The surface covered by the binder combined a short β-sheet, the loops beside it and parts of the neighbouring helices, presenting aromatic and aliphatic side chains among charged ones. It belonged to a recombinase zinc beta ribbon domain-containing protein from metagenomes, of which the sequence used may be a single domain.

Target sequence: MKRATANQYLSKYILLRDSFPSDRDVVVCCTCGRLVSRFSNKSHAGHFIPKGMGGSSGVYYDERNCHAQGFSCNITLEGNRTEYWPFMEKKYGREVIEELRRKHRLPRRHSITEYGIMYREKYKELLKEFGLKR

The binder was a nanobody of 117 residues, numbered sequentially here rather than by an antibody scheme.

Starting sequence: EVQLVESGGGLVQPGGSLRLSCAASGGTSSTYATGWFRQAPGKEREFVAAIDWIDRNTAYADSVKGRFTISADNSKNTAYLQMNSLKPEDTAVYYCAKVWTAYSYDWGQGTLVTVSS

Predicted starting complex, target first:
């Protein structure tokens, strides 16, 4: 499976996971609170700890490291780190953040194909849970 | 910490209208959306509507689309829920919330809306 295809499945899963209750077509940007269509090209799965130097990271496909963001926060503000940190602390607490930092320095545990299949299946399961077709 | 105060609830006949207000005070920097939720007796709290403060994008539950309108006034730090064509099934305690994400809410105390003949 190509990296772009695996990343697309990750993004589909994260955006659906982070969709607004009772209106699963809408996500909330975790760093600014903007409402964005889950199907828009301006909604992204934004990484808390971005891809490191050398192109490998133990947390790139860790779902705790990925949350819905709008284009402005993810691209223009390069993840909007100032607001992402308080969000992560409120949602997960300091211990999980430190675990992600340690894991970030390690290689991925699985291949790109394994992660792509995993997130494809997670996305399908979540659609069923929410009673959605897409 | 941000405090939320709802107002505008009351008794209204079917087909009537009410406007709920959610005034925010206190706290510091606030990156969030504002939402309205409701809880009828014996039911779980359900989403009604949400609006962001930046682009004014909105979301509505299917059960209220076309009847309810959410808006916001930045100068007053207040969000509004205009409820038209009210039905008995709209009877609930209505809560406003600061929505940090789809999972993280800071709730107001609620205002009762009763739709009854």
């Amino acid at each position: 499976m190509k990296r772009a295809t695996a990343n697309q499945y990750l993004s589909k899963y994260i955006l659906l996971r982070d969709s607004f209750p009772s209106d699963r077509d809408v996500v909330v940007c975790c760093t600014c609170g903007r409402l964005v269509s889950r199907f828009s090209n301006k909604s992204h799965a934004g990484h808390f700890i971005p891809k490191g130097m050398g192109g490998s990271s133990g947390v790139y496909y860790d779902e705790r490291n990925c949350h819905a963001q709008g284009f402005s926060c993810n691209i223009t503000l390069e993840g909007n780190r100032t607001e992402y940190w308080p969000f992560m602390e409120k949602k997960y607490g300091r211990e999980v953040i430190e675990e992600l930092r340690r894991k970030h320095r390690l290689p991925r545990r699985h291949s790109i194909t394994e992660y792509g299949i995993m997130y494809r299946e997670k996305y399908k399961e979540l659609l069923k849970e929410f009673g959605l077709k897409r | 910490e941000v405090q939320l105060v709802e107002s505008g609830g009351g008794l209204v006949q079917p087909g009537g209208s009410l406007r709920l207000s959610c005034a925010a005070s206190g706290g510091t920097s606030s990156t969030y959306a504002t939402g309205w939720f409701r809880q009828a007796p014996g039911k779980e709290r359900e989403f009604v509507a949400a609006i962001d403060w930046i682009d004014r994008n909105t979301a509505y539950a299917d059960s209220v689309k076309g009847r309810f309108t959410i808006s916001a006034d930045n100068s007053k730090n207040t969000a509004y829920l205009q409820m038209n064509s009210l039905k008995p099934e709209d009877t609930a305690v209505y809560y406003c919330a600061k929505v940090w994400t789809a999972y993280s809410y800071d709730w107001g105390q609620g205002t009762l809306v009763t739709v009854s003949s």

All structures and outcomes reported here were computed with a structural model and, although plausible, have not been verified by experiment. Each candidate carried one mutation in the nanobody and was compared with the parent sequence, the best design up to that point.

Ala59Phe, in CDR2, gave a much lower predicted affinity. Alanine had rested against the target's Asp23 and Val26, whereas the mutant could not be docked reliably. The aromatic ring was probably too large for this space.

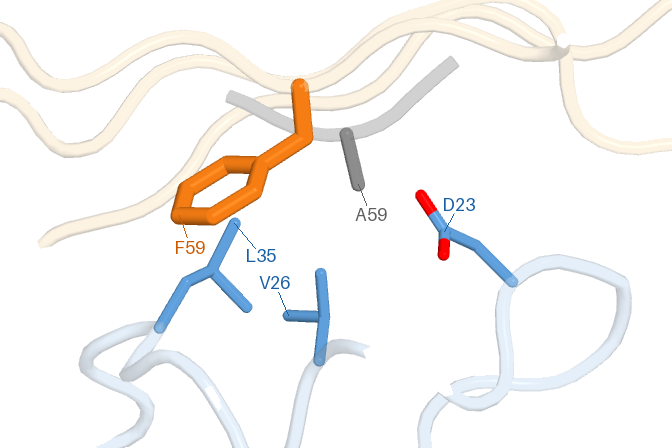
Ala59Phe beside target Asp23, Val26 and Leu35, with the old side chain in gray, the new one in orange and target residues in blue. Only one of the repeated predictions is pictured each time, with dashes for its possible hydrogen bonds; the text counts only contacts that most of the models share.

With Thr31Gly, in CDR1, predicted affinity fell sharply. The threonine had touched the target's helical Glu83, and without it the model found no convincing complex. Glycine may have both removed that contact and loosened the loop.

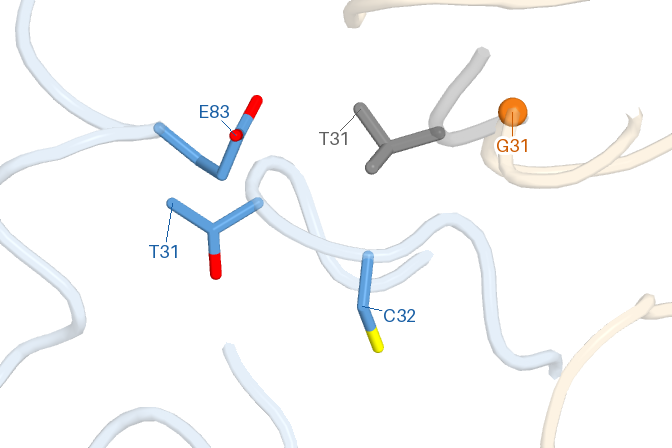
The binder's Thr31Gly, overlaid on the parent pose, with the target's Thr31, Cys32 and Glu83.

Ala102Arg, in CDR3, also lowered predicted affinity greatly. The alanine methyl had lain against Ser19 and Phe20 in a target loop, where a long, charged side chain presumably could not fit. The mutant's placement was uncertain.

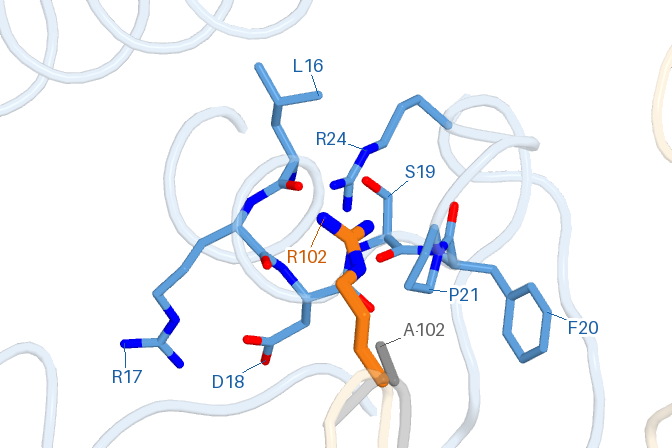
Ala102Arg, overlaid on the parent pose, with target residues Leu16 to Pro21 and Arg24.

For Trp100Glu, in CDR3, predicted affinity was far lower. The indole had packed against the target's Lys90. Glutamate could in principle pair with that lysine, but no dependable binding mode emerged, suggesting that a broad nonpolar surface mattered more than opposite charge.

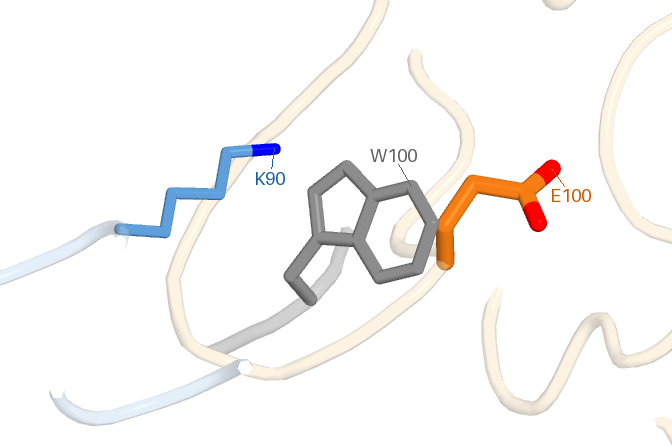
Trp100Glu, overlaid on the parent pose, with target Lys90.

Ala59Asn reduced predicted affinity steeply. No well-defined interface replaced alanine's contacts with the target's Asp23 and Val26. Asparagine is much smaller than phenylalanine, so the difficulty may have been its polar amide, which is costly to bury against a valine.

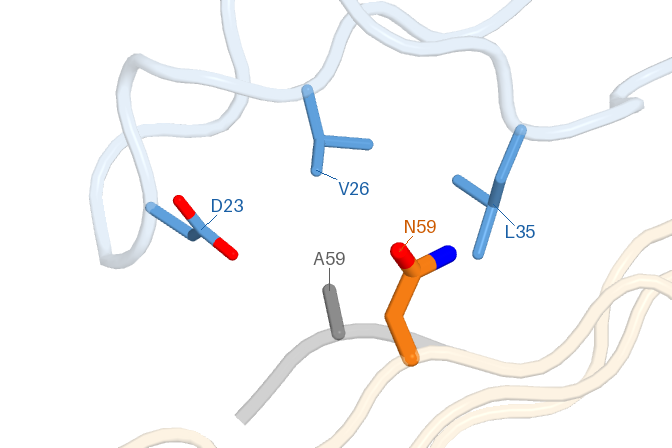
Ala59Asn with target Asp23, Val26 and Leu35.

After Asp52Trp, in CDR2, predicted affinity was much lower. Aspartate had lain against the target's Arg34 and hydrogen-bonded to the backbone of Leu35, but the mutant's orientation was unresolved. A bulky indole was unlikely to reproduce this close polar fit along the strand.

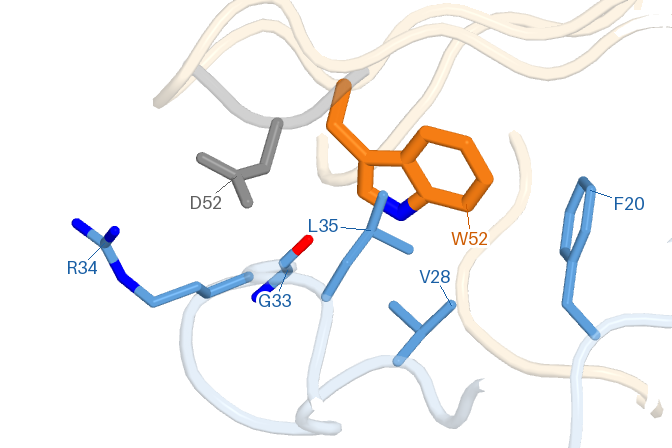
Asp52Trp with target Phe20, Val28, Gly33, Arg34 and Leu35.

Ile54Val, also in CDR2, brought a large drop in predicted affinity. Isoleucine had packed against the target's Cys32 and Arg34, and valine gave no trustworthy complex. Its shorter reach may have weakened that packing, although the contacts hardly explained so large an effect from one carbon.

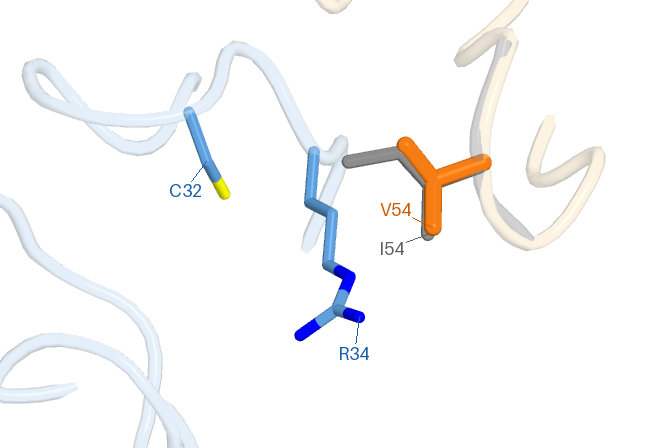
Ile54Val, overlaid on the parent pose, with target Cys32 and Arg34.

Thr101Arg, in CDR3, left predicted affinity far below that of the parent sequence. Threonine had sat against the target's Phe87, whereas the arginine variant could not be positioned with any certainty. The site probably lacked room for a long, charged residue.

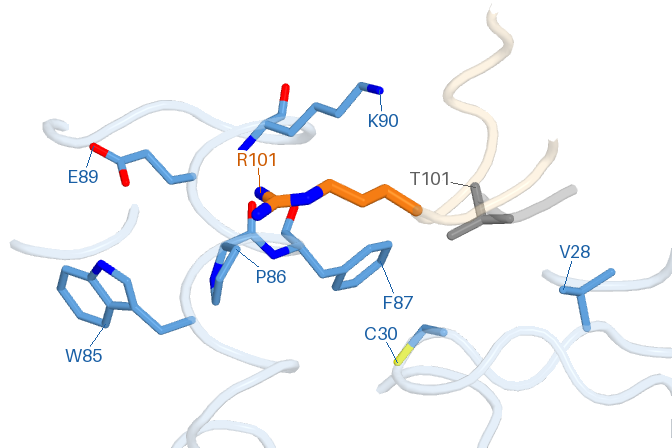
Thr101Arg, overlaid on the parent pose, with target residues including Val28, Cys30, Phe87 and Lys90.

With Tyr103Phe, in CDR3, predicted affinity was again much lower. Tyrosine had contacted the target's Asp18 and Lys91 and formed a hydrogen bond to Asp18. Removing only its hydroxyl left no credible docking, which pointed to a role for that polar group.

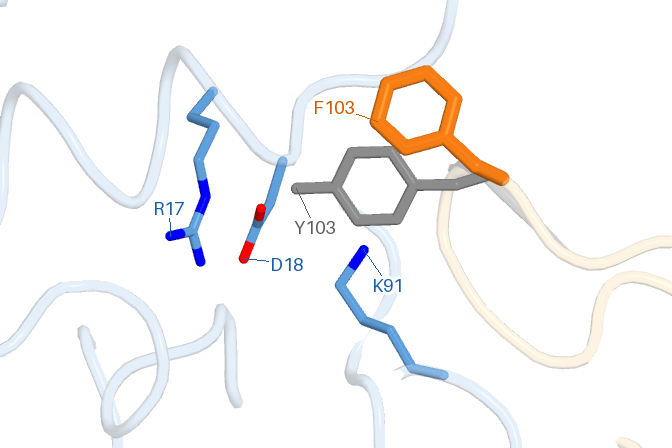
Tyr103Phe, overlaid on the parent pose, with target Arg17, Asp18 and Lys91.

Ala50Phe, in CDR2, sharply decreased predicted affinity. Alanine had touched the target's Phe20, as had the binder's Phe47, Val99 and Ala102. The mutant had no reliable fit, perhaps because its ring filled space that Phe20 needed. The starting design thus remained the parent sequence.

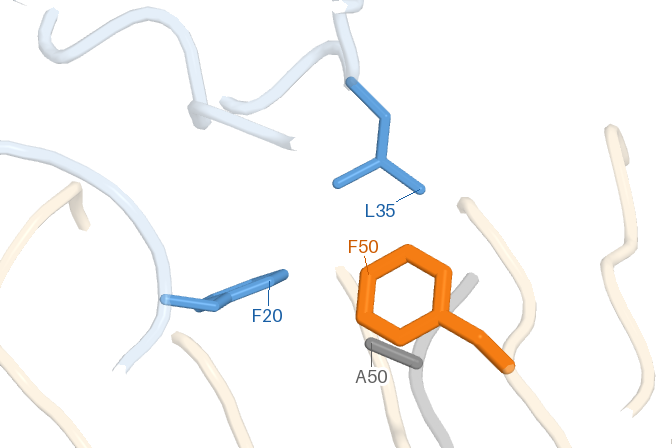
Ala50Phe with target Phe20 and Leu35.

Ala59Val raised predicted affinity and was carried forward. Whereas alanine had contacted the target's Asp23 and Val26, valine packed against Phe20 and Val26, giving it two hydrophobic partners. Together with the phenylalanine and asparagine results, this suggested room for a modestly larger side chain, provided it was nonpolar.

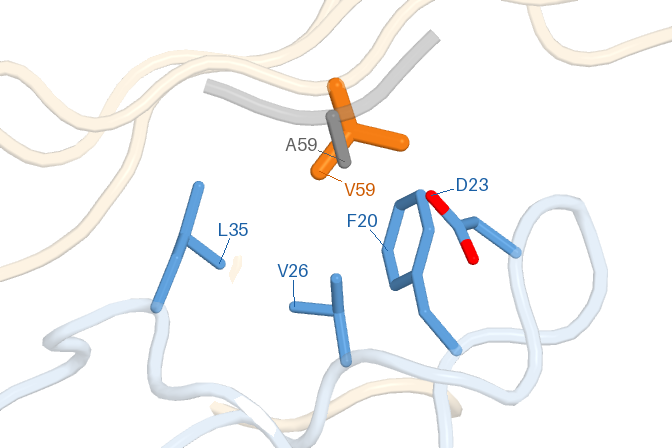
Ala59Val with target Phe20, Asp23, Val26 and Leu35.

With Ser104Leu, in CDR3, predicted affinity was higher, and this candidate became the parent sequence. Serine had only grazed the target's Lys90, but leucine lay against Phe87, Lys90 and Lys91, and the binder's Trp100 gained a contact with Phe87. Leucine probably suited this helical patch because the aromatic ring and the lysines' hydrocarbon stems formed a nonpolar surface.

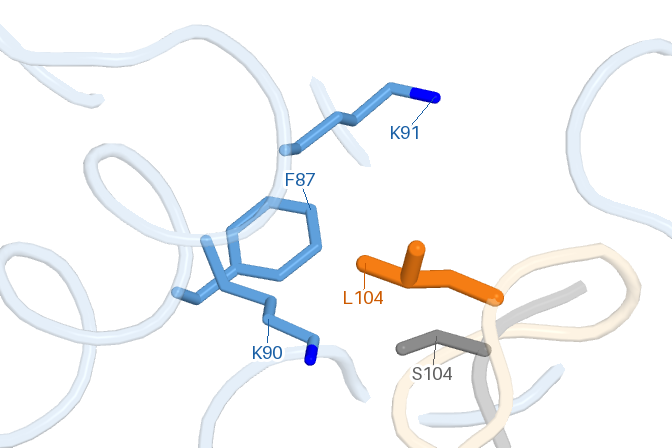
Ser104Leu with target Phe87, Lys90 and Lys91.

Asp52Val made predicted affinity far lower. In the new parent sequence, aspartate packed against the target's Arg34 and Leu35 and retained its hydrogen bond to the Leu35 backbone; with valine, the model settled on no clear arrangement. Since both a compact and a bulky replacement had this effect, the lost polar interaction was a likelier cause than size alone.

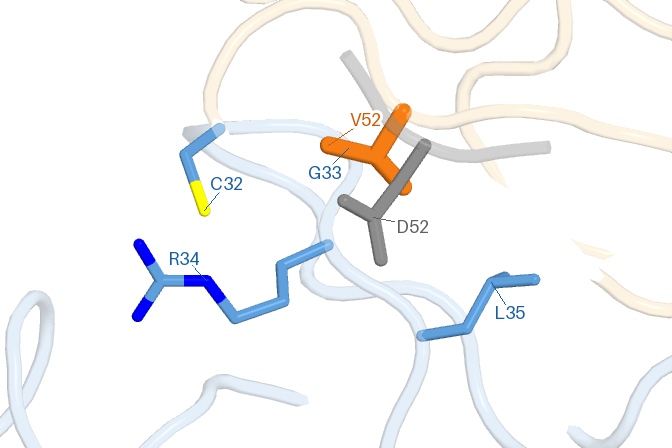
Asp52Val with target Cys32, Gly33, Arg34 and Leu35.

Asp55Lys, in CDR2, left predicted affinity essentially unchanged and was not retained. Aspartate had both packed against the target's Arg34 and formed a salt bridge with it, while lysine kept only the packing. Tolerance of a charge reversal implied that the salt bridge contributed little.

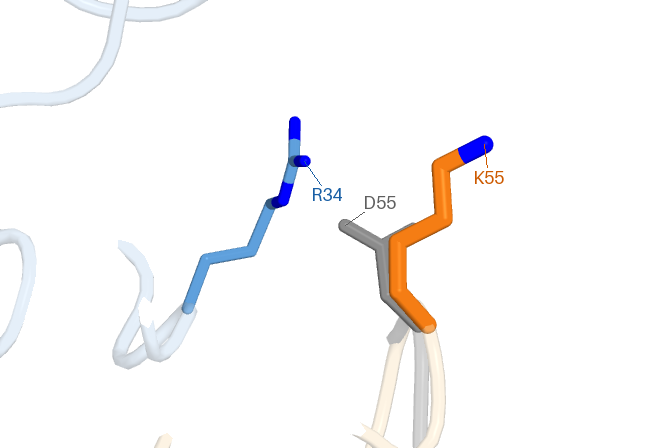
Asp55Lys with target Arg34.

For Thr101Ser, predicted affinity was higher, and the mutation was kept. Serine contacted the target's Phe87 just as threonine had, so the contacts did not explain the gain. A preference for small residues in a tight space would fit both this result and that for arginine.

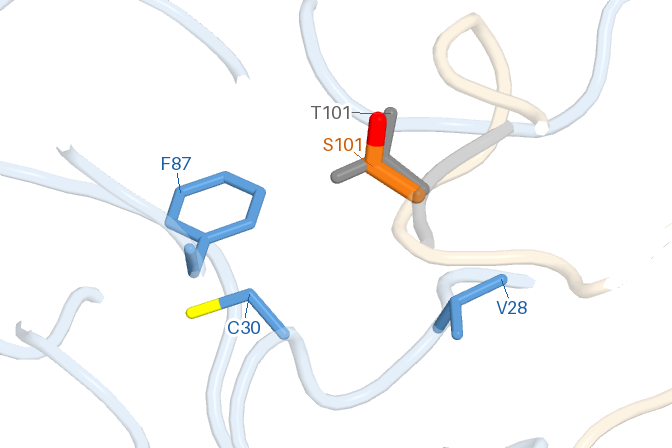
Thr101Ser with target Val28, Cys30 and Phe87.

The best design overall combined Ala59Val, Ser104Leu and Thr101Ser. Its interface was modelled with confidence, and its predicted affinity was far higher than that of the starting design.

Final sequence: EVQLVESGGGLVQPGGSLRLSCAASGGTSSTYATGWFRQAPGKEREFVAAIDWIDRNTVYADSVKGRFTISADNSKNTAYLQMNSLKPEDTAVYYCAKVWSAYLYDWGQGTLVTVSS

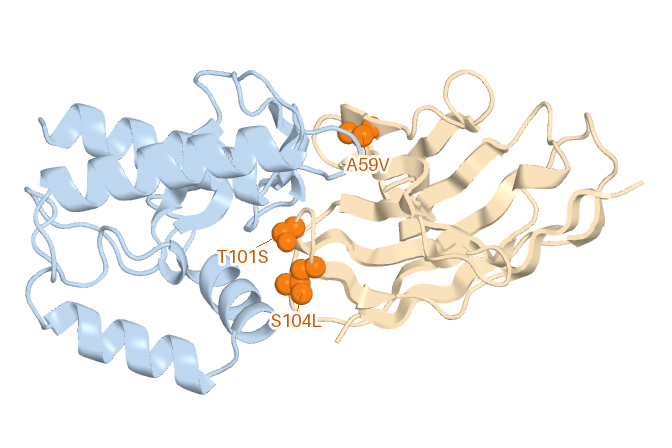
The final complex, with the target in pale blue, the binder in pale orange and side chains differing from the start as orange spheres.

Taken together, the predictions favored a binder that engaged three parts of this target. On the helix bearing Phe87, Lys90 and Lys91, they favored nonpolar bulk from the binder's Trp100 and Leu104 around a small Ser101, with Asp106 forming a salt bridge to Lys90. Around the target's Phe20 and Val26, they favored compact nonpolar residues, namely Ala50, Ala102 and Val59, alongside framework Phe47; in the final model Val59 retained only its Val26 contact. Along the target's Cys32 to Leu35, they favored Ile54 for packing and Asp52 for backbone hydrogen bonding, supported by Asn57, whereas position 55 accepted either charge.

The predictions also favored keeping the binder's Thr31 and the hydroxyl of Tyr103, although in the final model Thr31 no longer contacted the target and Tyr103 lay against the target's Pro21 and hydrogen-bonded to Arg24. They disfavored large side chains at binder positions 50, 59, 101 and 102, a polar amide at 59, hydrophobic replacements at 52, shortening at 54 and an acidic residue in place of Trp100.